# Reshaping a nanobody against a nitroreductase

Our target was a nitroreductase from Chloroflexota.

Target sequence: MHKREDAYILTQQSRWWQRLVKRIGATDGGAWLFSHTIHRIDTPILRLTQGRYSLTELLSGLPVVTLTAIGAKSGQPRAVPLVALPNGNGMVLIASSFGRSRHPAWYYNLRANPQAMLTFDGQTRLYIAREAEGAEREKYWQLAIERYIGFAGYQERAGHRRIPVMLLTPV

Starting nanobody, numbered sequentially along the chain: QVQLQESGGGLVQAGGSLRLSCVASGRTAGGQLMVWFRQAPGKERKFVAAILDDATMYAESVKGRFTISRDNAKNTVHLQMNSLKPEDTAVYYCHSEDTYSGDEYWGKGTQVTVSS

Modelled complex:
């Protein structure tokens, strides 16, 4: 029950090694490595701890949730672990894909069907997703950068692809 | 290993109701996303409803008519289907996915036929 709050506190006071991990992840090589390997380590940890702990959360200080959304192509529910930023009783998701040139699959899934289940601390709640635009998008983008400067690096690598910001409101 | 067994299918008149059940047996190791899919003759299998913990999702075509629920004591998931239409005719499959490992399990399906 307290894992989310503890992770939030740690994220606000990022430790020096968490800042280093974030900086490594912001590099092209680190982003590639994290994008291809970290889930293999986190899946067993999340399974064994019932979603209470993840290596990504420990190393980066950023909260991790499991998003379940209906696949845009398959029409079937798809679950993916990802970093979320708490926002009141809702969540902010950043579709950075580590700066890759394409948006992540979960972004397209939420655009096609905004129903989103988020699982954290052993609990699952239904949210409705929408994409932030204009000044609202910029507000949350700046908040995201304040929590993890690597998002700015991802935007530079993404070039003309504007990284989407998704706002999730509990139902 | 998880084994899933559906029941409750049958023939029903349009406007009627059916209640499908899916009993899960075997070991589970984490959060279990339980899903109903259906496959109409000659068509691809389509999502109907899902439940994870107490959160539920529905395909647009069944919202307001179908209700998914879970009985944790009996390790059973139910699909209450009301106001049935001929286009609801399909084989209904129960599906389980471990949300952390991605392990998937399928039932053998139960036939639902809605006559006009």
């Amino acid at each position: 029950m307290h894992k989310r709050e503890d992770a939030y506190i740690l994220t606000q006071q990022s430790r020096w090694w968490q800042r280093l991990v974030k900086r490594i992840g912001a590099t092209d090589g680190g982003a590639w490595l994290f994008s291809h390997t970290i889930h293999r380590i986190d899946t067993p940890i999340l399974r064994l701890t019932q979603g209470r702990y993840s290596l990504t959360e420990l190393l980066s200080g950023l909260p991790v949730v499991t998003l379940t959304a209906i696949g845009a192509k398959s029409g079937q529910p798809r679950a993916v672990p990802l970093v979320a930023l708490p926002n009141g009783n809702g969540m902010v998701l950043i579709a950075s894909s580590f700066g890759r040139s394409r948006h992540p699959a979960w972004y397209y899934n939420l655009r096609a069907n905004p129903q989103a289940m988020l699982t954290f601390d052993g609990q699952t709640r239904l949210y409705i997703a929408r994409e932030a635009e204009g000044a609202e998008r910029e507000k949350y983008w700046q908040l995201a950068i304040e929590r993890y400067i690597g998002f700015a690096g991802y935007q530079e690598r993404a070039g003309h692809r504007r990284i989407p910001v998704m706002l999730l409101t509990p139902v | 290993q998880v084994q899933l067994q559906e029941s409750g299918g049958g023939l029903v008149q349009a406007g009627g109701s059916l209640r499908l059940s899916c009993v899960a047996s075997g070991r589970t190791a984490g959060g279990q996303l339980m899903v109903w899919f259906r496959q109409a003759p000659g068509k691809e299998r389509k999502f109907v409803a899902a439940i994870l913990d107490d959160a539920t999702m529905y395909a647009e075509s069944v919202k307001g008519r179908f209700t998914i629920s879970r009985d944790n004591a009996k390790n059973t998931v139910h699909l209450q289907m009301n106001s049935l239409k001929p286009e609801d005719t399909a084989v209904y499959y129960c599906h389980s996915e471990d949300t952390y490992s991605g392990d998937e399990y399928w039932g053998k399906g139960t036939q639902v036929t809605v006559s006009s």

All structures and outcomes here were computed rather than measured, and real binding may differ.

## Round 1: D53Y/A55Q/S101D

The predicted binding call for D53Y/A55Q/S101D was a large loss. In the binder's CDR2, D53 had hydrogen-bonded to the backbone and side chain of target T124, while A55 nestled against target M117, T124 and R125. Over in CDR3, S101 had touched target R47. The variant could not be placed reliably. Bulkier side chains may have crowded CDR2, but we could not single out a culprit.

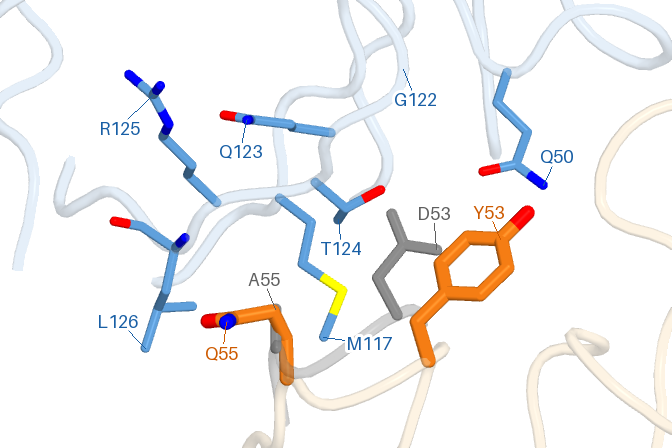
A55Q and D53Y near target M117, T124 and R125, with old side chains gray, new ones orange and target residues blue. Throughout, dashed lines are the polar contacts of just the one model drawn; the discussion ignores those that don't recur across predictions.

## Round 2: Y100E

Variant Y100E gave a loss in predicted affinity. This CDR3 tyrosine had lain against target L46, R47, Q50 and G51, at the end of a helix. Glutamate offered only a hydrogen bond to Q50, and binder S101 and M57 let go of target R47 and A116, respectively. Apparently that bond could not replace a broad ring.

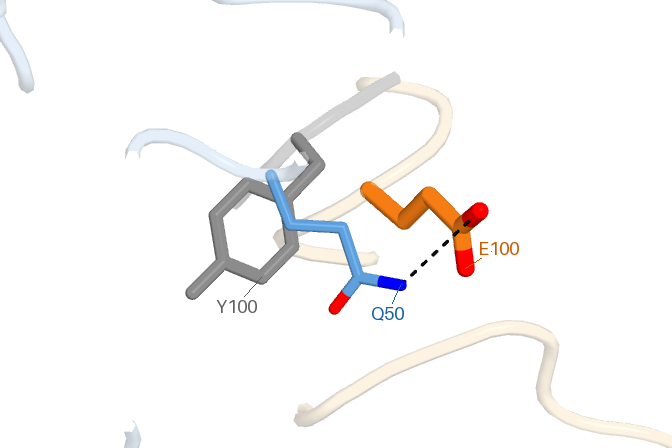
Y100E beside target Q50, with the old binder laid onto the new pose.

## Round 3: A29T

A29T yielded a binder predicted to be about equivalent to the incumbent. Neither side chain at this CDR1 position kept in contact with the target, so the added hydroxyl presumably had nothing to work with.

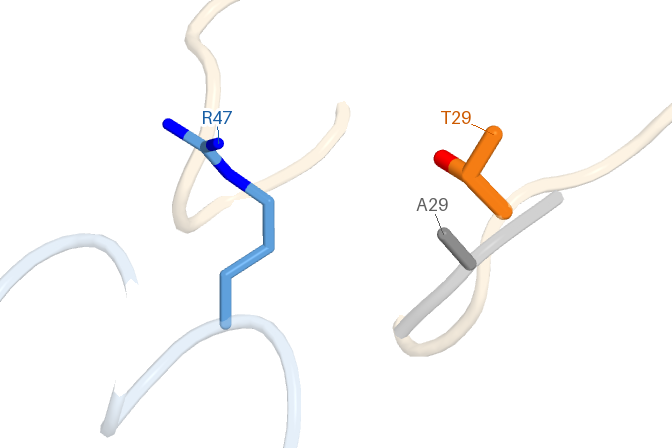
A29T, shown with target R47.

## Round 4: T99I

For T99I, the computed binding call was a gain, and it became the incumbent. In CDR3, threonine had only grazed target T66 and A79. Isoleucine settled against both and reached target T119 too. Why might that help? Alanine and threonine display methyl groups on these strands, and a larger, nonpolar side chain probably covered them better.

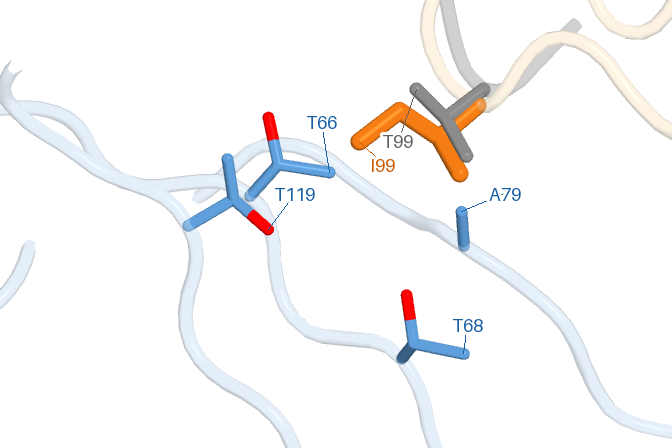
T99I among target T66, T68, A79 and T119.

## Round 5: D54T

Variant D54T left predicted affinity near parity with our new incumbent. Although it sat between contacting residues in CDR2, position 54 had no lasting hold on the target before or after.

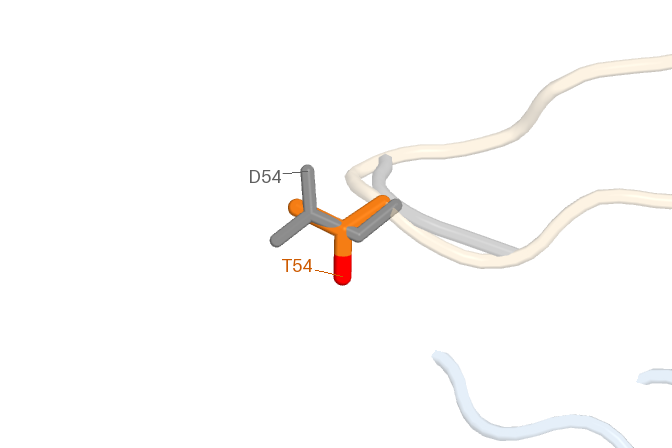
D54T, with no target residue close enough to draw.

## Round 6: L52G/D53E/A55G

Applying L52G/D53E/A55G yielded a binder predicted to be far looser, with no dependable pose. Binder L52 and A55 had both rested on target M117 and T124, flanking the hydrogen bonds of binder D53. Glycines strip away packing surface and loosen a loop, while glutamate keeps the charge but lengthens the reach. Any of these could have hurt.

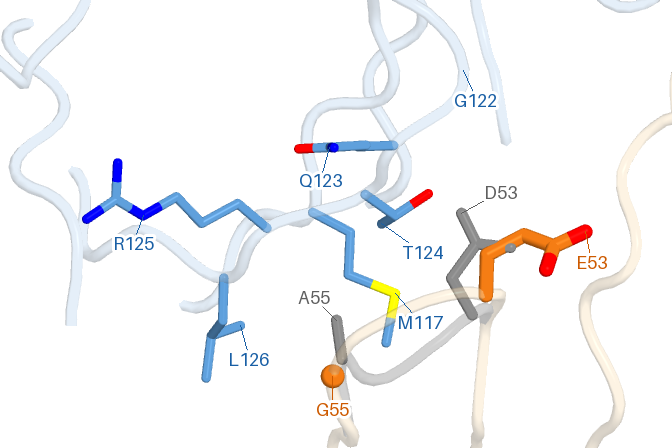
D53E and A55G near target M117, T124 and R125, with the variant laid onto the earlier design's pose.

## Round 7: A50G/D53V/Y100H

The modelled binding call for A50G/D53V/Y100H was a large loss. Binder position 50 merely brushed target M117 either way. Valine still touched target T124, but its side chain could not hydrogen-bond. Histidine kept target L46, R47 and Q50, yet lost G51 and a bond that the incumbent's tyrosine made to the Q50 backbone. The missing hydrogen bonds were plausible causes, though their shares remained unknown.

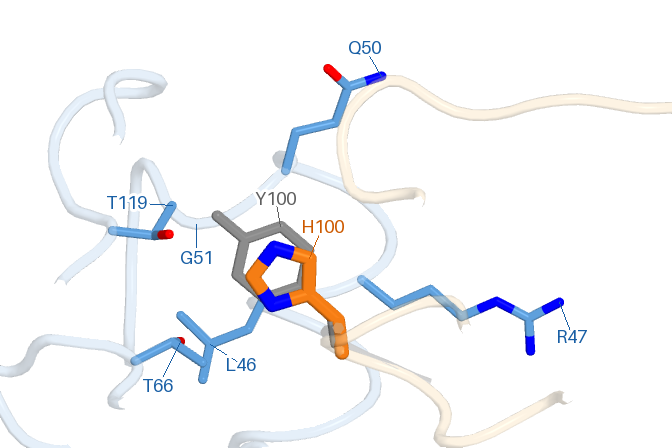
Y100H beside target L46, R47, Q50 and G51.

## Round 8: D53Y/A55N/M57K

Variant D53Y/A55N/M57K brought a steep loss in predicted affinity. In CDR2, M57 had stretched across target I70, Q115, A116, M117 and L126, a mostly nonpolar patch where lysine's charge would probably be unwelcome. But the binder's grip around target T124 was altered too, and no trustworthy pose emerged to help separate the effects.

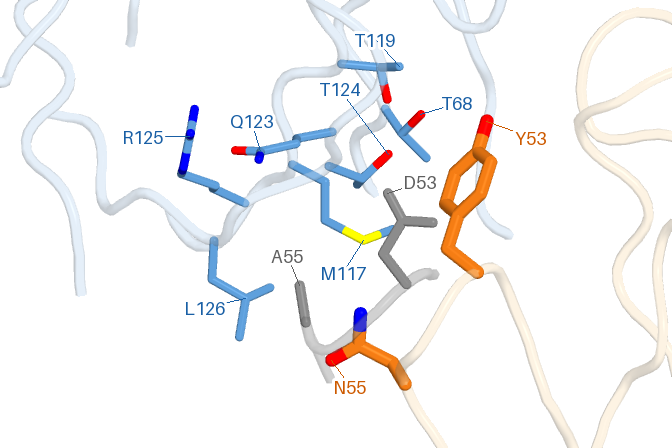
D53Y and A55N near target M117, T124, R125 and L126.

## Round 9: T28I

T28I yielded a binder expected to roughly match the incumbent. This was the same chemical swap as in round 4, but here in CDR1 neither residue engaged the target. Extra nonpolar surface seemed useful only with something to cover.

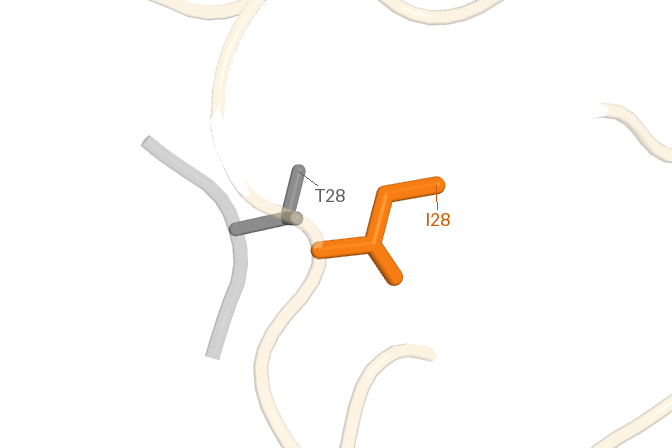
T28I, with no target residue within drawing distance.

## Round 10: Y100K

The predicted binding call for Y100K was a loss. Lysine gave up the tyrosine's contacts with target L46, R47, Q50 and G51, and binder L33 slipped off target P77. Repulsion from R47 might have contributed, but remember that glutamate had also lost here. Removal of the ring was the explanation that fitted both.

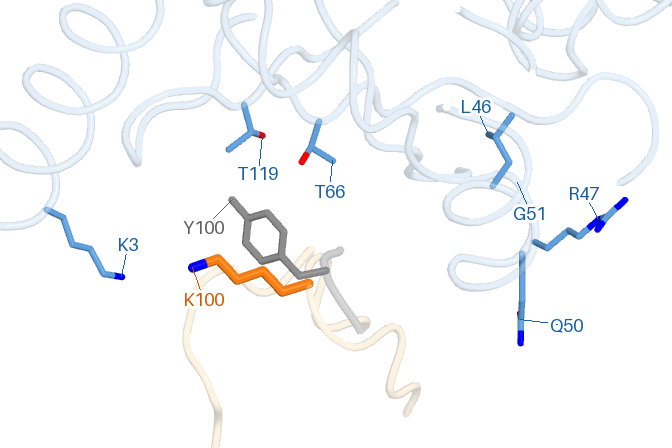
Y100K near target L46, R47, Q50 and G51.

## Round 11: A29N/M57H/Y100Q

Variant A29N/M57H/Y100Q showed a large drop in computed affinity. Binder A29 had only skimmed target Q50, whereas M57 and Y100 of the binder had each covered a broad patch. Disturbing both patches may have been too much, although the variant's placement was too uncertain to read new contacts.

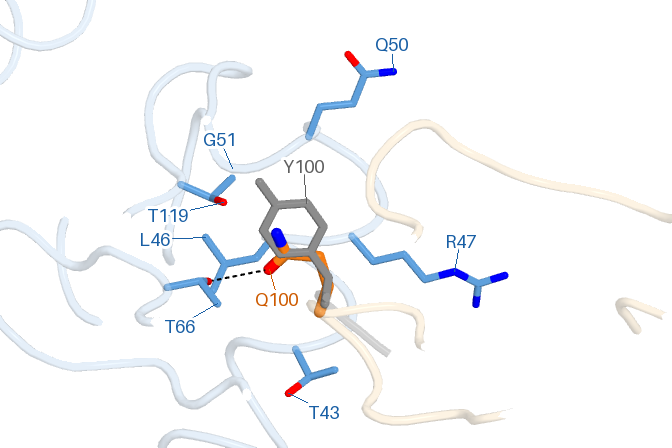
Y100Q with target L46, R47, Q50 and G51.

## Round 12: A29L

A29L produced a binder modelled as about equal to the incumbent. Leucine found no stable partner where alanine had grazed target Q50. Binder L33 also lost touch with target P77, at no evident cost.

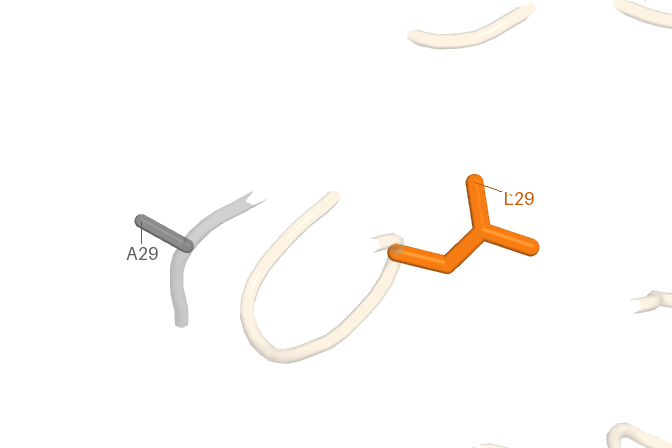
A29L, with the old binder laid onto the new pose and no target residue near enough to draw.

## Round 13: S101T

For S101T, the predicted binding call was essentially no change. Threonine leaned on target R47 just as serine had. The backbone of binder G31 gained a hydrogen bond to target Q50 while binder Y100 lost its own, perhaps an even trade.

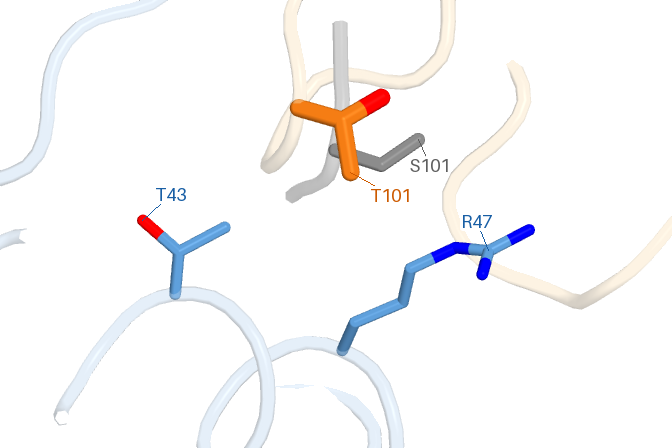
S101T beside target T43 and R47.

## Round 14: A29T/G30S/S101T

Variant A29T/G30S/S101T came out near parity in predicted affinity. On the binder, T29 made no lasting contact, S30 brushed target Q50 as glycine had, and T101 kept target R47. Little had moved, and the incumbent still carried only T99I.

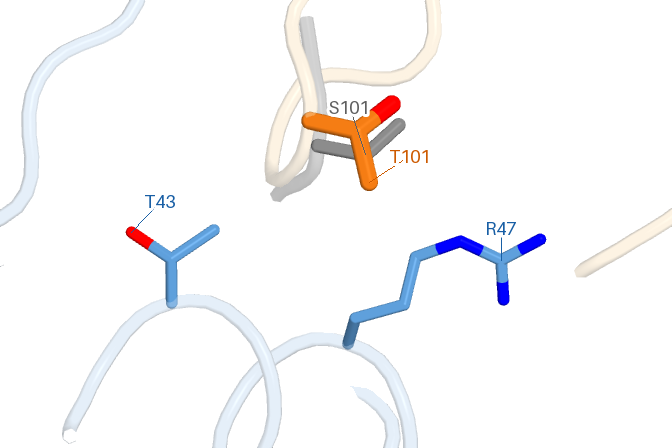
S101T, shown with target T43 and R47.

## Round 15: E97F/D98H/Y100E

Applying E97F/D98H/Y100E yielded a binder predicted to be tighter, and all three substitutions were carried forward. In CDR3, E97 had hardly reached target P77 and A79; phenylalanine lay along P77, R78 and A79. Binder position 98 stayed out of contact, and E100 kept only target R47.

The surroundings shifted too. Binder L33 gained target M117 and binder H95 gained target P77, while binder V35 and F47 left that proline and binder M57 left target A116.

Recall that Y100E alone had lost in round 2. A reasonable inference was that the new ring, well suited to a proline's nonpolar face, outweighed that cost, but E97F was never tried alone.

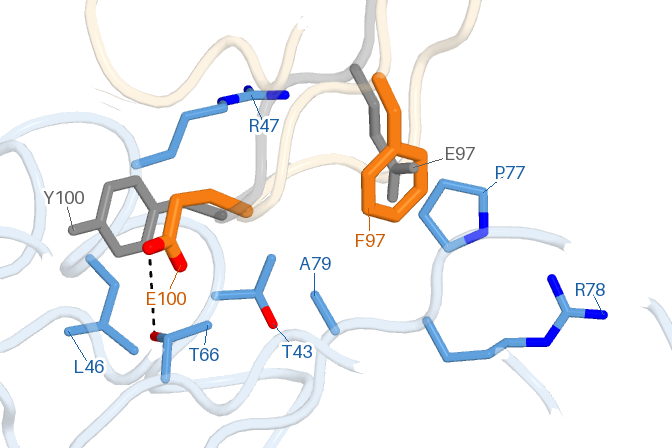
Y100E and E97F with target R47, P77, R78 and A79.

## Round 16: L33V/A50V/I99R

The computed binding call for L33V/A50V/I99R was a large loss. Shortening CDR1's L33 removed its contacts with target P77 and M117, although binder V50, V35 and F47 now met P77. Arginine bonded to the backbone of target Q50 and kept T119, but abandoned T66 and A79. Binder F97 also lost target R78 and A79, and binder H95 lost target P77. Together, the substitutions seemed to unseat CDR3 from the strands.

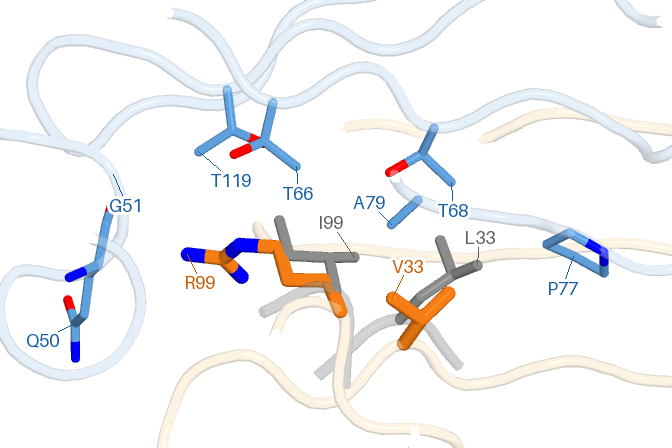
I99R and L33V with target Q50, T66, P77, A79 and T119.

## Round 17: D53P/M57D/S101G

Variant D53P/M57D/S101G suffered a large loss in predicted affinity, and it sat differently on the target. Proline touched target P77, in place of aspartate's bonds to target T124. Binder D57 left methionine's patch around target I70 and M117 for T124, R125 and a hydrogen bond to the L126 backbone. Binder position 101 was disengaged before and after. CDR2 had probably lost the chemistry that held it in place.

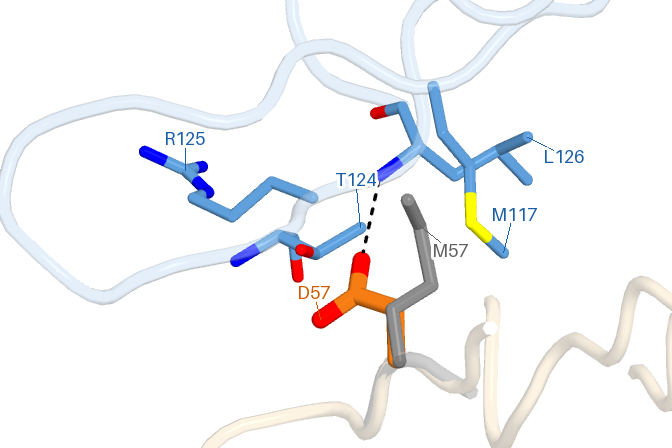
M57D near target M117, T124, R125 and L126, with the old binder laid onto the new pose.

## Round 18: L52N

L52N alone yielded a binder predicted to be far looser. Leucine had pressed against target M117 and T124; asparagine kept T124 and even hydrogen-bonded to it, but lost M117. Binder H95 and F97 came off target P77, and binder M57 traded target L126 for A116. Nonpolar cover for M117 appeared to matter much more than the added bond.

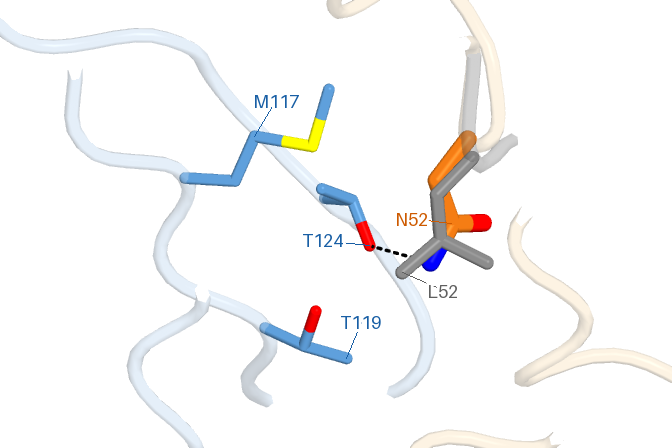
L52N beside target M117, T119 and T124.

## The resulting design

The best design came from round 15 and carried E97F/D98H/T99I/Y100E. It was predicted to bind far better than the start, with a confidently modelled interface.

Final sequence: QVQLQESGGGLVQAGGSLRLSCVASGRTAGGQLMVWFRQAPGKERKFVAAILDDATMYAESVKGRFTISRDNAKNTVHLQMNSLKPEDTAVYYCHSFHIESGDEYWGKGTQVTVSS

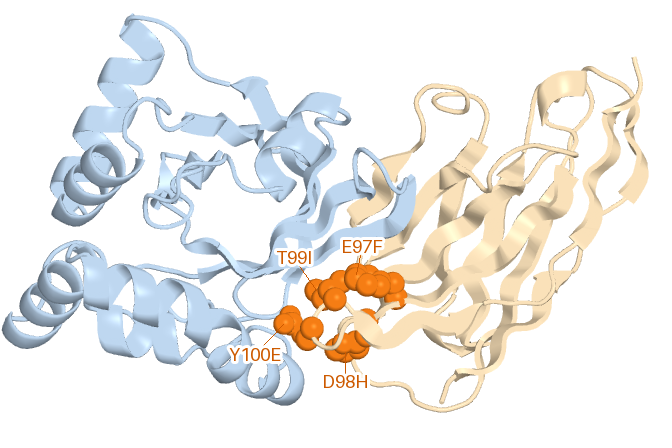
The whole final complex, with the target pale blue, the binder pale orange and side chains that differ from the start as orange spheres.

So what did this target want? The predictions favored nonpolar cover for its strands. In the binder's CDR3, that meant isoleucine at 99 against target T66, A79 and T119, and probably an aromatic ring at 97 along target P77 to A79. In CDR2, it meant leucine at 52 on target M117. They also favored keeping binder D53 for its hydrogen bonds to target T124, a small A55, and nonpolar M57 and L33, though that evidence came only from combined substitutions.

At binder position 100, tyrosine beat either charge when changed alone, yet glutamate was tolerated alongside F97 and H98. Substitutions confined to binder positions 28 to 30, 54 and 101 made little difference. Above all, the predictions favored avoiding polar or charged replacements for the nonpolar side chains facing the strands, even when these offered a new hydrogen bond.